# Nanobody mutations at the surface of a polymerase nucleotidyl transferase domain

The target was a polymerase nucleotidyl transferase domain-containing protein, of which the sequence below may represent a single domain. The site comprised helical segments and neighbouring loops, and the binder was a nanobody (VHH).

Target sequence: MAKRKVKAAVEFLERCLREGGVTPSKIILFGSQAKGKATKESDIDVVIISEDFRNKDILERAAMTKDAEIRTLKKFMIPLDIITLTPEENNTSLIAAYAKMPGPSLSNKPSD

Starting nanobody sequence: EVQLVESGGGLVQAGGSLRLSCVASGITIRNGRLAWYRQPPGNERDWVATITDRGTTYADSVKGRFTVSRDNAKNTLYLQMNSLEPEDTATYYCWDINNSIWGQGTLVTVSS

Predicted starting complex, target first:
């Protein structure tokens, strides 16, 4: 998988999120794409961190990100695996679990 | 079922103003996540503005000239367009982000 295509897909995802009223404070790429071990069938694994997810359950968060996910899939033909967190959730148990994953990407990668 | 119906499009001279309406049924505008998009002839749809419970945001190209508002009593979203330019010529669509529902569109033509 070309790194430029993945970067473009994540940038497009962020644009679609903002157009849909979700303002990410951070988007973190992880998994095989983050470690440069992606195959042609690899998903793009991302964590979207936003204050807009406060007081939203899993189904609401899925609805809030669905349009951006579908538009990105249609444009780049790369499946996305999306995890949604508030900044508070990111600072707690998920950070500890995530830090133990092989080769996780650093935060702030698609900060624009 | 959810429906969005746009109206108010037409032919207007450059420098003029126009107000578009988007009447919603099957959802309530009060706390909806809604956007305006436009599709210039022969081009892709462009984001114009979004309204959520956190406020409104605008594309740079329309900021200061276009204003989104809603009338909860009429369950209607408005787009007030001032200082229109020929580049604003497009079909304008109302979009319900959470339900992925588009309106049918209303054509705005700005003549020089």
């Amino acid at each position: 998988m070309a790194k430029r295509k993945v970067k473009a897909a994540v940038e497009f995802l962020e644009r679609c999120l903002r157009e849909g009223g979700v303002t990410p404070s951070k988007i973190i790429l992880f998994g095989s794409q983050a470690k440069g071990k992606a195959t042609k069938e690899s998903d793009i694994d991302v964590v979207i961190i936003s204050e807009d997810f406060r007081n939203k359950d899993i189904l609401e968060r899925a609805a809030m990100t669905k349009d951006a996910e579908i538009r990105t899939l249609k444009k780049f033909m790369i499946p996305l695996d999306i995890i949604t967190l508030t900044p508070e959730e990111n600072n707690t148990s998920l950070i500890a679990a995530y830090a133990k994953m092989p080769g996780p990407s650093l935060s702030n990668k698609p900060s624009d | 079922e959810v429906q969005l119906v746009e109206s108010g499009g037409g032919l207007v001279q450059a420098g003029g103003s126009l107000r578009l309406s988007c009447v919603a049924s099957g959802i309530t505008i009060r706390n909806g996540r809604l956007a305006w998009y436009r599709q210039p002839p022969g081009n892709e749809r462009d984001w114009v503005a979004t309204i959520t419970d956190r406020g409104t945001t605008y594309a740079d190209s329309v900021k200061g000239r276009f204003t989104v508002s809603r009338d909860n009593a009429k369950n209607t979203l408005y787009l007030q367009m001032n200082s229109l330019e020929p580049e604003d010529t497009a079909t304008y669509y109302c979009w319900d982000i959470n339900n992925s529902i588009w309106g049918q569109g209303t054509l705005v033509t700005v003549s020089s």

All structures and binding effects described here came from computation rather than experiment. Residues are numbered sequentially along each chain, not by an antibody scheme.

One side of the site was a helix end and loop spanning target Arg18 to Thr23. The rest included target Glu51, Asp52 and Arg54 to Lys56, together with helical Ala63, Met64, Asp67 and Arg71.

In the starting model, binder Arg33 (CDR1) hydrogen-bonded to the backbone of target Gly20 and Met64. Binder Tyr37 and Trp47 (framework) and Thr50 (CDR2) surrounded target Glu19, with Tyr37 also hydrogen-bonding to target Arg71. Binder Arg54 (CDR2) formed a salt bridge with target Asp52, while Trp95 and Ile97 (CDR3) rested against target Asp67 and Gly20, respectively. Each candidate was built from and compared with the working design, the best obtained up to that point.

## 1. D53R and S100W

D53R in CDR2 and S100W in CDR3 together gave a poorer predicted binder, and the starting sequence was retained. Binder Asp53 and Ser100 had only grazed target Lys56 and Lys66, respectively. The candidate could not be placed reliably on the target, so charge repulsion at 53 and crowding at 100 remained only possible explanations.

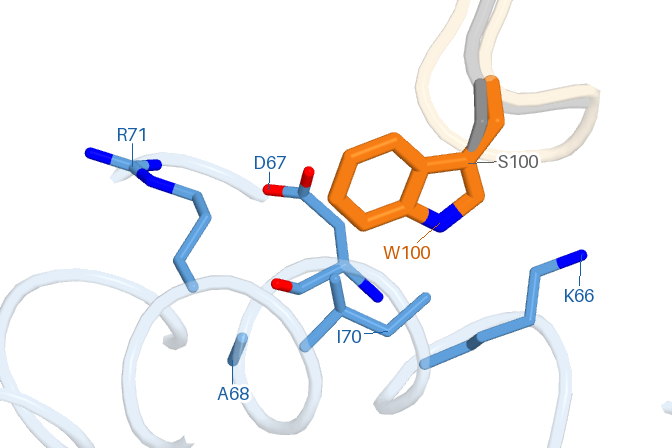
S100W laid onto the earlier design's pose near target Lys66, Asp67 and Arg71, with the old side chain in gray, the new one in orange and target residues in blue. Here and below, any dashes link polar atoms that lie close in one sampled model; only those that persist from model to model count as bonds in the text.

## 2. W95R

With W95R in CDR3, the modelled interaction got stronger, and this candidate became the working design. Binder Trp95 had rested against target Asp67, whereas arginine formed a salt bridge with it. Binder Ser100 also gained a hydrogen bond to that aspartate. In this background, satisfying the carboxylate apparently outweighed placing a positive charge near target Arg71.

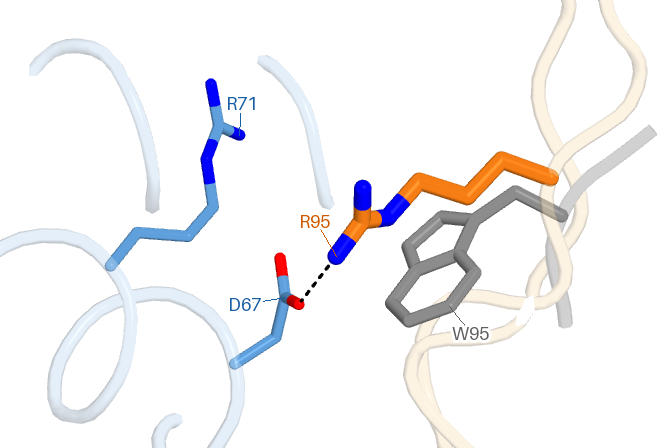
W95R beside target Asp67 and Arg71.

## 3. G55K and S100T

Combining G55K in CDR2 with S100T in CDR3 improved the modelled interface greatly, and both were carried forward. Binder Gly55 had made no lasting contact. Lysine lay along target Gly21, hydrogen-bonded to Thr23 and formed a salt bridge with Asp52, while binder Arg54 gave up its own bridge to Asp52 and bonded to the backbone of target Arg54. Binder Thr100 lost serine's hydrogen bond to target Asp67. The contacts pointed toward the lysine, although this pair alone could not establish its contribution.

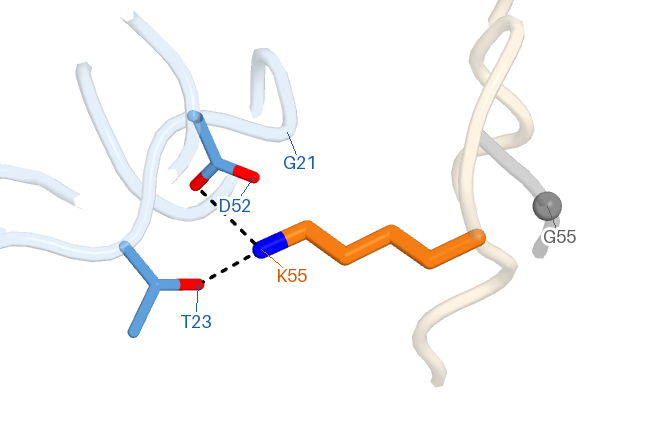
G55K with target Gly21, Thr23 and Asp52.

## 4. T57F

The CDR2 mutation T57F was strongly disfavored by the calculation and was discarded. Binder Thr57 had only brushed target Arg18, and phenylalanine settled against target Gly21. Meanwhile, binder Asp53 lost a salt bridge to target Lys56, and binder Arg54 lost its hydrogen bonds to the backbone of target Asp52 and Arg54. The ring may have displaced the rest of CDR2.

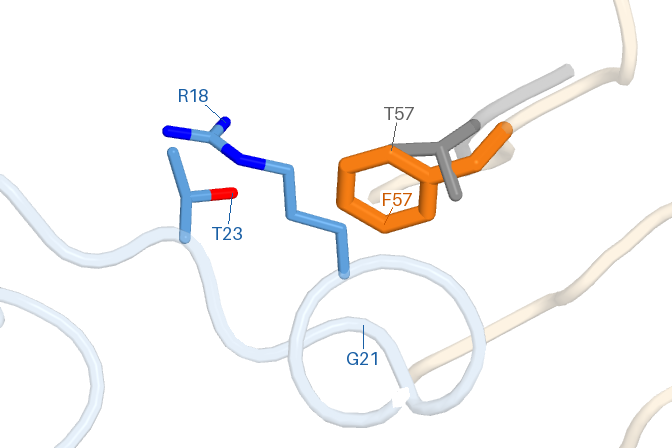
T57F near target Arg18, Gly21 and Thr23.

## 5. T57F and R95W

Pairing T57F with the CDR3 reversion R95W produced a much poorer predicted binder, leaving the working design unchanged. Tryptophan could not reproduce the salt bridge from binder Arg95 to target Asp67, but no dependable binding geometry emerged to show what replaced it. Because T57F was already very unfavorable alone, this result said little about position 95.

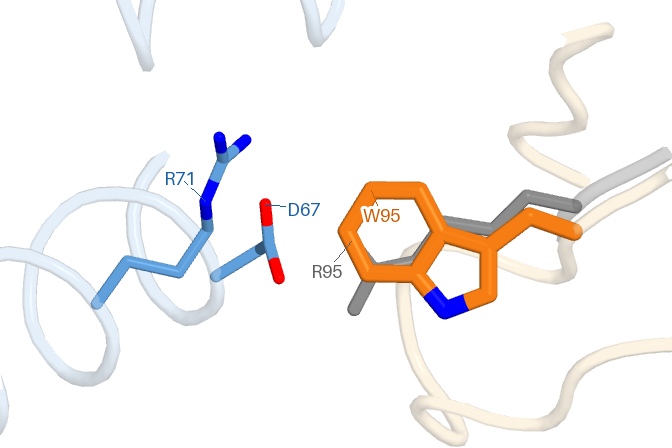
R95W beside target Asp67 and Arg71.

## 6. K55N

K55N in CDR2 made the modelled interaction far weaker, so lysine was kept. Asparagine retained none of the contacts with target Gly21, Thr23 and Asp52, and neighbouring binder Arg54 lost its hydrogen bonds to the target backbone. This single mutation confirmed that position 55 mattered in the model. A short, neutral amide presumably lacked both the reach and the charge to span those target residues.

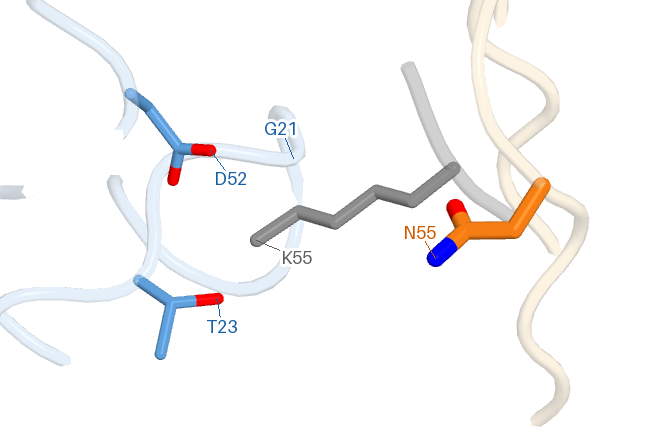
K55N with target Gly21, Thr23 and Asp52.

## 7. R54K and N98R

R54K in CDR2 with N98R in CDR3 was predicted to be harmful and was not adopted. Binder Lys54 kept the hydrogen bond to the backbone of target Arg54, lost that to Asp52 and remained near the like charge of target Lys56. Binder Arg98 formed a salt bridge with target Glu60, where asparagine had only skimmed Ala63. A new ion pair thus did not guarantee a gain, though the mutations' effects could not be separated.

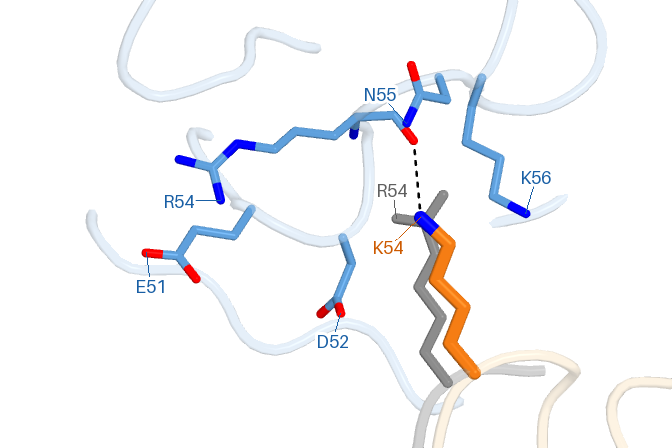
R54K near target Asp52, Arg54 and Lys56.

## 8. T52S and N98W

The modelled interface deteriorated sharply with T52S in CDR2 and N98W in CDR3, and neither was kept. Removing the methyl group of binder Thr52 ended its packing against target Gly21, while binder Trp98 made fuller contact with target Ala63. Backbone hydrogen bonds from binder Arg33 to target Met64, and from binder Arg54 to target Asp52 and Arg54, disappeared. Either lost packing or added bulk could have shifted the fit.

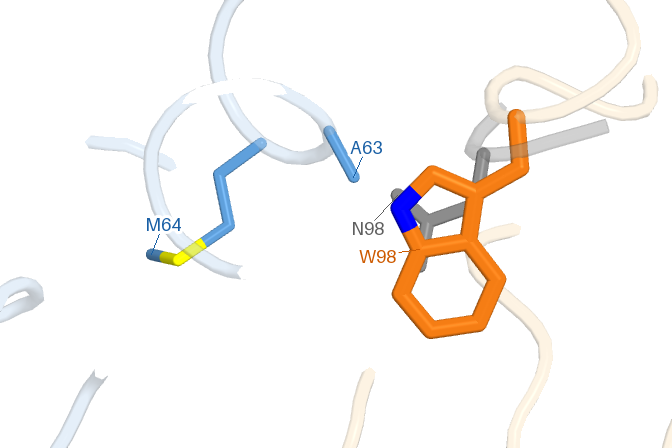
N98W beside target Ala63 and Met64.

## 9. T50S and I97L

The calculation strongly disfavored T50S in CDR2 combined with I97L in CDR3, and the working design stood. Binder Ser50 preserved the hydrogen bond to the backbone of target Glu19. Binder Leu97 still touched target Gly20 but, unlike isoleucine, not Asp67. These modest changes did not fully explain so large an effect, although both mutations removed a β-branched side chain whose shape may have mattered.

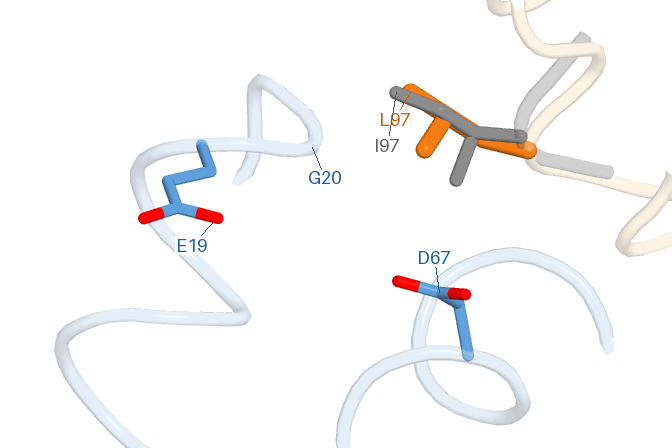
I97L near target Glu19, Gly20 and Asp67.

## 10. R95W and T100D

R95W and T100D, both in CDR3, yielded a better predicted binder, which became the working design. Binder Trp95 again rested against target Asp67, giving up arginine's salt bridge but removing the like charge near target Arg71. Binder Arg33 now bridged to Asp67 instead. Binder Asp100 had no persistent target contact, where threonine had grazed Asp67. The carboxylate may therefore have kept a positive partner at lower electrostatic cost, but neither mutation could be credited alone.

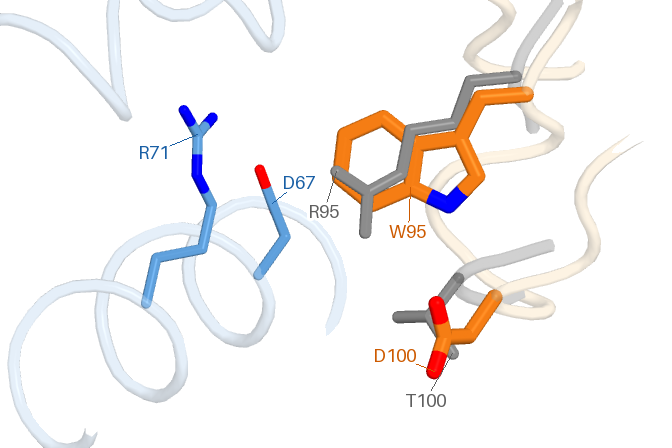
R95W and T100D with target Asp67 and Arg71.

## 11. R33Q and I97V

Together, R33Q in CDR1 and I97V in CDR3 were predicted to be very harmful and were rejected. Binder Gln33 still bonded to the backbone of target Gly20 and touched Met64, but lost the backbone bonds to Ala63 and Met64 and the salt bridge to Asp67. The shorter binder Val97 kept contact with Gly20 only. Target Asp67 was thus left without its positive partner and close to binder Asp100, a plausible source of repulsion.

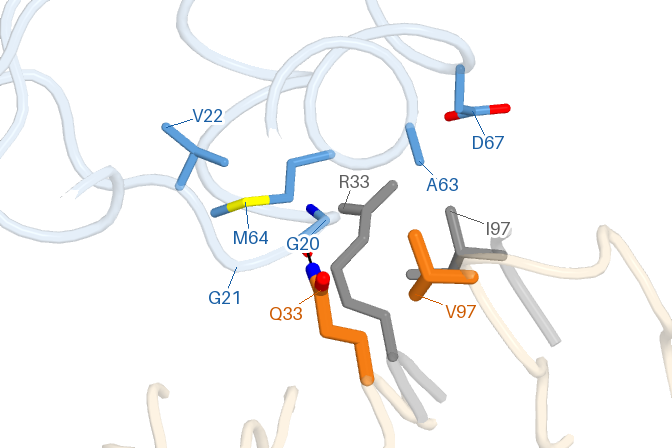
R33Q and I97V with target Gly20, Ala63, Met64 and Asp67.

## 12. R54W

R54W in CDR2 was predicted to be harmless but offered no clear gain, so arginine stayed. Tryptophan replaced the backbone bonds to target Asp52 and Arg54 with one to Gly21, and lay against target Gly21, Asp52, Lys56 and Met64. However, binder Thr52 lost contact with Gly21, and binder Asp53 lost its bridge to Lys56. The broader packing and the removal of a charge near Lys56 seemed to balance these losses.

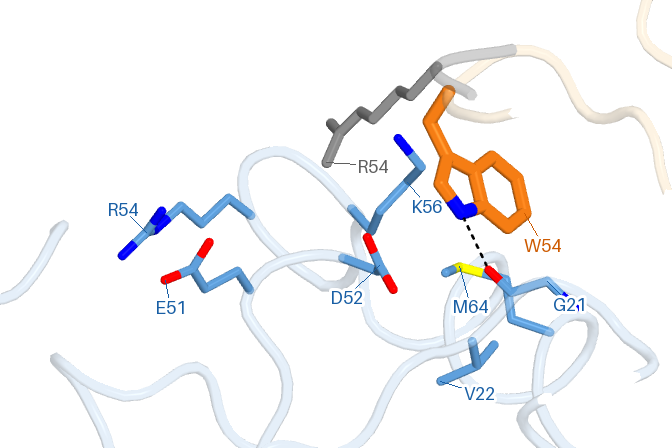
R54W among target Gly21, Asp52, Arg54, Lys56 and Met64.

## 13. T50A

The modelled interaction became much weaker with T50A in CDR2, which was discarded. Binder Thr50 had hydrogen-bonded to the backbone of target Glu19 and fitted against Gly20. Alanine made only glancing contact with this stretch, and binder Lys55 no longer packed against target Gly21. Threonine's hydroxyl and methyl groups probably suited the exposed backbone of this glycine-rich turn.

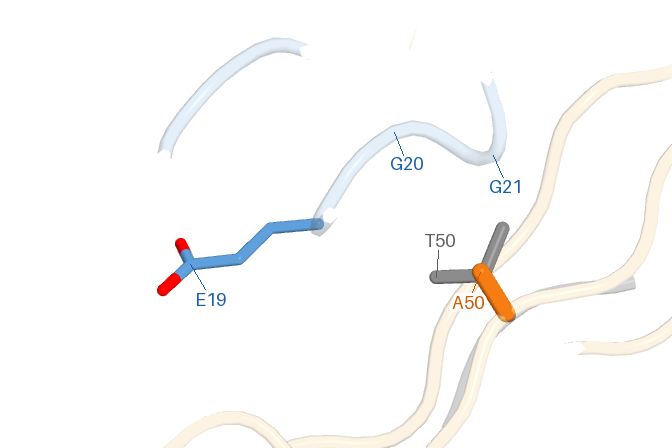
T50A beside target Glu19, Gly20 and Gly21.

## 14. R54I and N98A

R54I in CDR2 with N98A in CDR3 left predicted binding essentially unchanged, and the working design was retained. Binder Ile54 rested against target Asp52 without arginine's backbone bonds, and binder Lys55 lost its packing against target Gly21. Binder Ala98 gave up a marginal contact with target Ala63. As with R54W, nonpolar contact appeared able to substitute for hydrogen bonding at position 54.

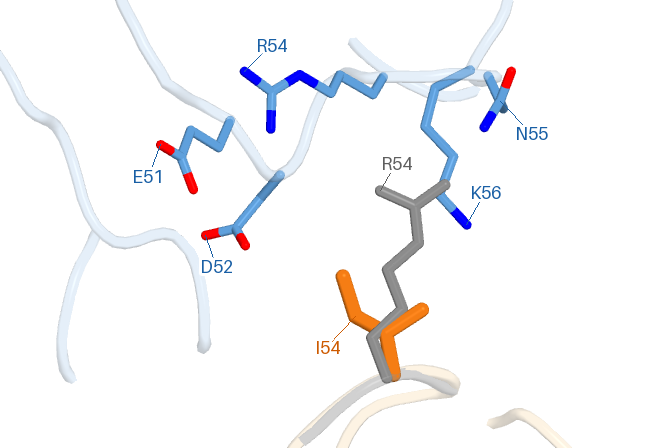
R54I near target Asp52, Arg54 and Lys56.

## 15. R30S and K55G

The modelled interface deteriorated with R30S in CDR1 and K55G in CDR2, and neither was carried forward. Binder position 30 made no sustained target contact with either side chain. Glycine at 55 abandoned target Gly21, Thr23 and Asp52, although binder Arg54 gained a backbone bond to Gly21 and packing against Asp52. That rearrangement may have partly compensated for the missing lysine, whose removal was the likelier cause given the K55N result.

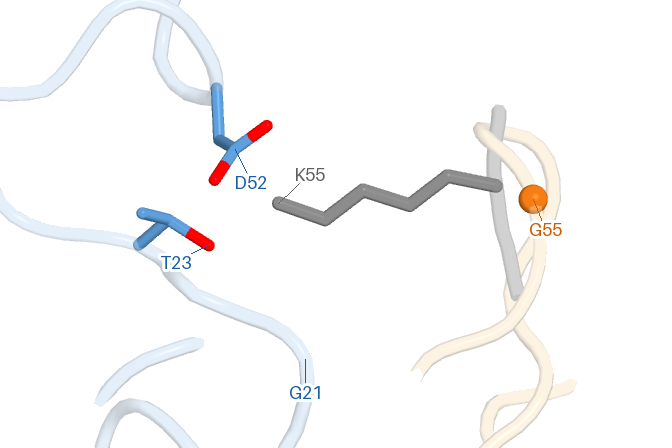
K55G with target Gly21, Thr23 and Asp52.

## 16. D53Q and I97S

D53Q in CDR2 plus I97S in CDR3 gave a far poorer predicted binder and was not kept. Neutral binder Gln53 lost the salt bridge to target Lys56. Binder Ser97 gained a hydrogen bond to the backbone of target Gly20 but no longer reached Asp67. Binder Arg33 also lost its bonds to target Ala63 and Asp67, and binder Asp100 lay near that aspartate. Either mutation, or both, could have unsettled the charge pairing.

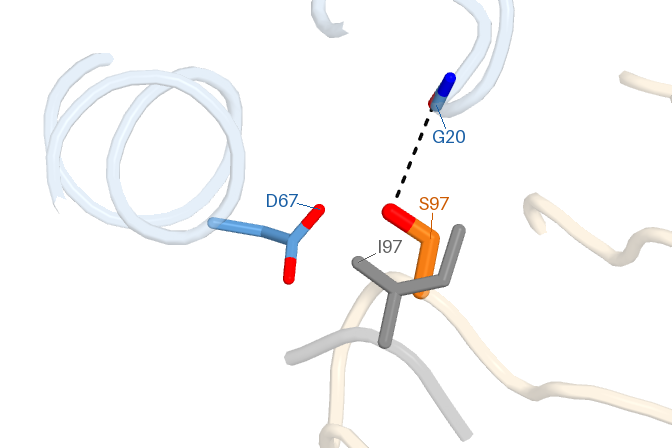
I97S near target Gly20 and Asp67.

## 17. R33N and R54W

R33N in CDR1 with R54W in CDR2 was strongly disfavored by the calculation, and the working design remained. Binder Asn33 kept none of arginine's contacts with target Gly20, Ala63, Met64 and Asp67. Binder Trp54 again bonded to the backbone of target Gly21 and lay against Asp52 and Met64. Since R54W alone had been neutral, the loss most likely arose at position 33, where asparagine was short and uncharged.

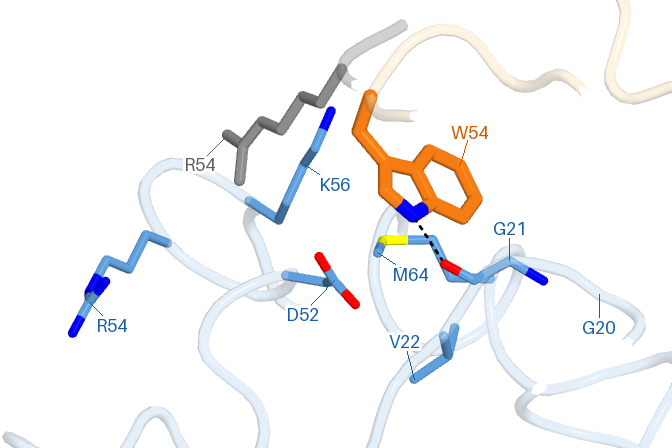
R54W among target Gly21, Asp52, Lys56 and Met64.

## Final design and preferences of the site

Candidate 10 was the best design overall, a much better predicted binder than the start, with a confidently modelled interface. Its net mutations were G55K and S100D, position 95 having returned to tryptophan.

Final nanobody sequence: EVQLVESGGGLVQAGGSLRLSCVASGITIRNGRLAWYRQPPGNERDWVATITDRKTTYADSVKGRFTVSRDNAKNTLYLQMNSLEPEDTATYYCWDINNDIWGQGTLVTVSS

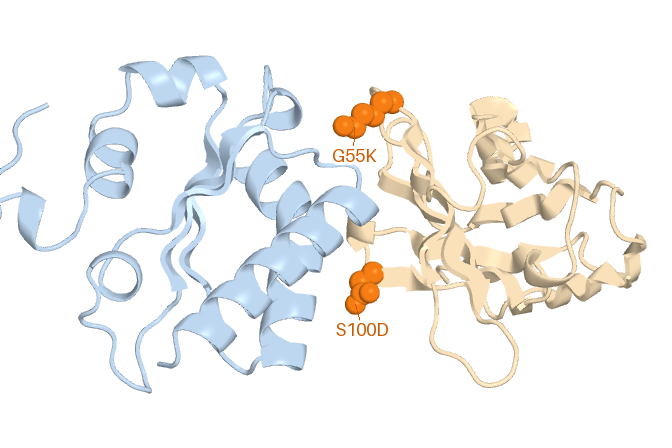
The final complex, with the target in pale blue, the binder in pale orange and side chains that differ from the start as orange spheres.

The predictions favored long, positive side chains that served several target residues at once. Binder Arg33 linked the backbone of target Gly20, Ala63 and Met64 with the Asp67 carboxylate, and binder Lys55 spanned target Gly21, Thr23 and Asp52. Binder Thr50 supplied a hydroxyl and a close fit at target Glu19 and Gly20, alongside framework Tyr37 and Trp47, which were never varied.

The calculations also supported keeping binder Thr52 against target Gly21, Asp53 opposite target Lys56, and Ile97 across target Gly20 and Asp67, although these were changed only in pairs. Binder position 54 tolerated nonpolar side chains. The preference at 95 depended on context, with arginine favored initially and tryptophan favored alongside Asp100.

The predictions argued against shortening or neutralizing binder residues 33 and 55, trimming Thr50, or placing phenylalanine at 57. New contacts tended not to help when the existing hydrogen bonds and salt bridges were lost in exchange.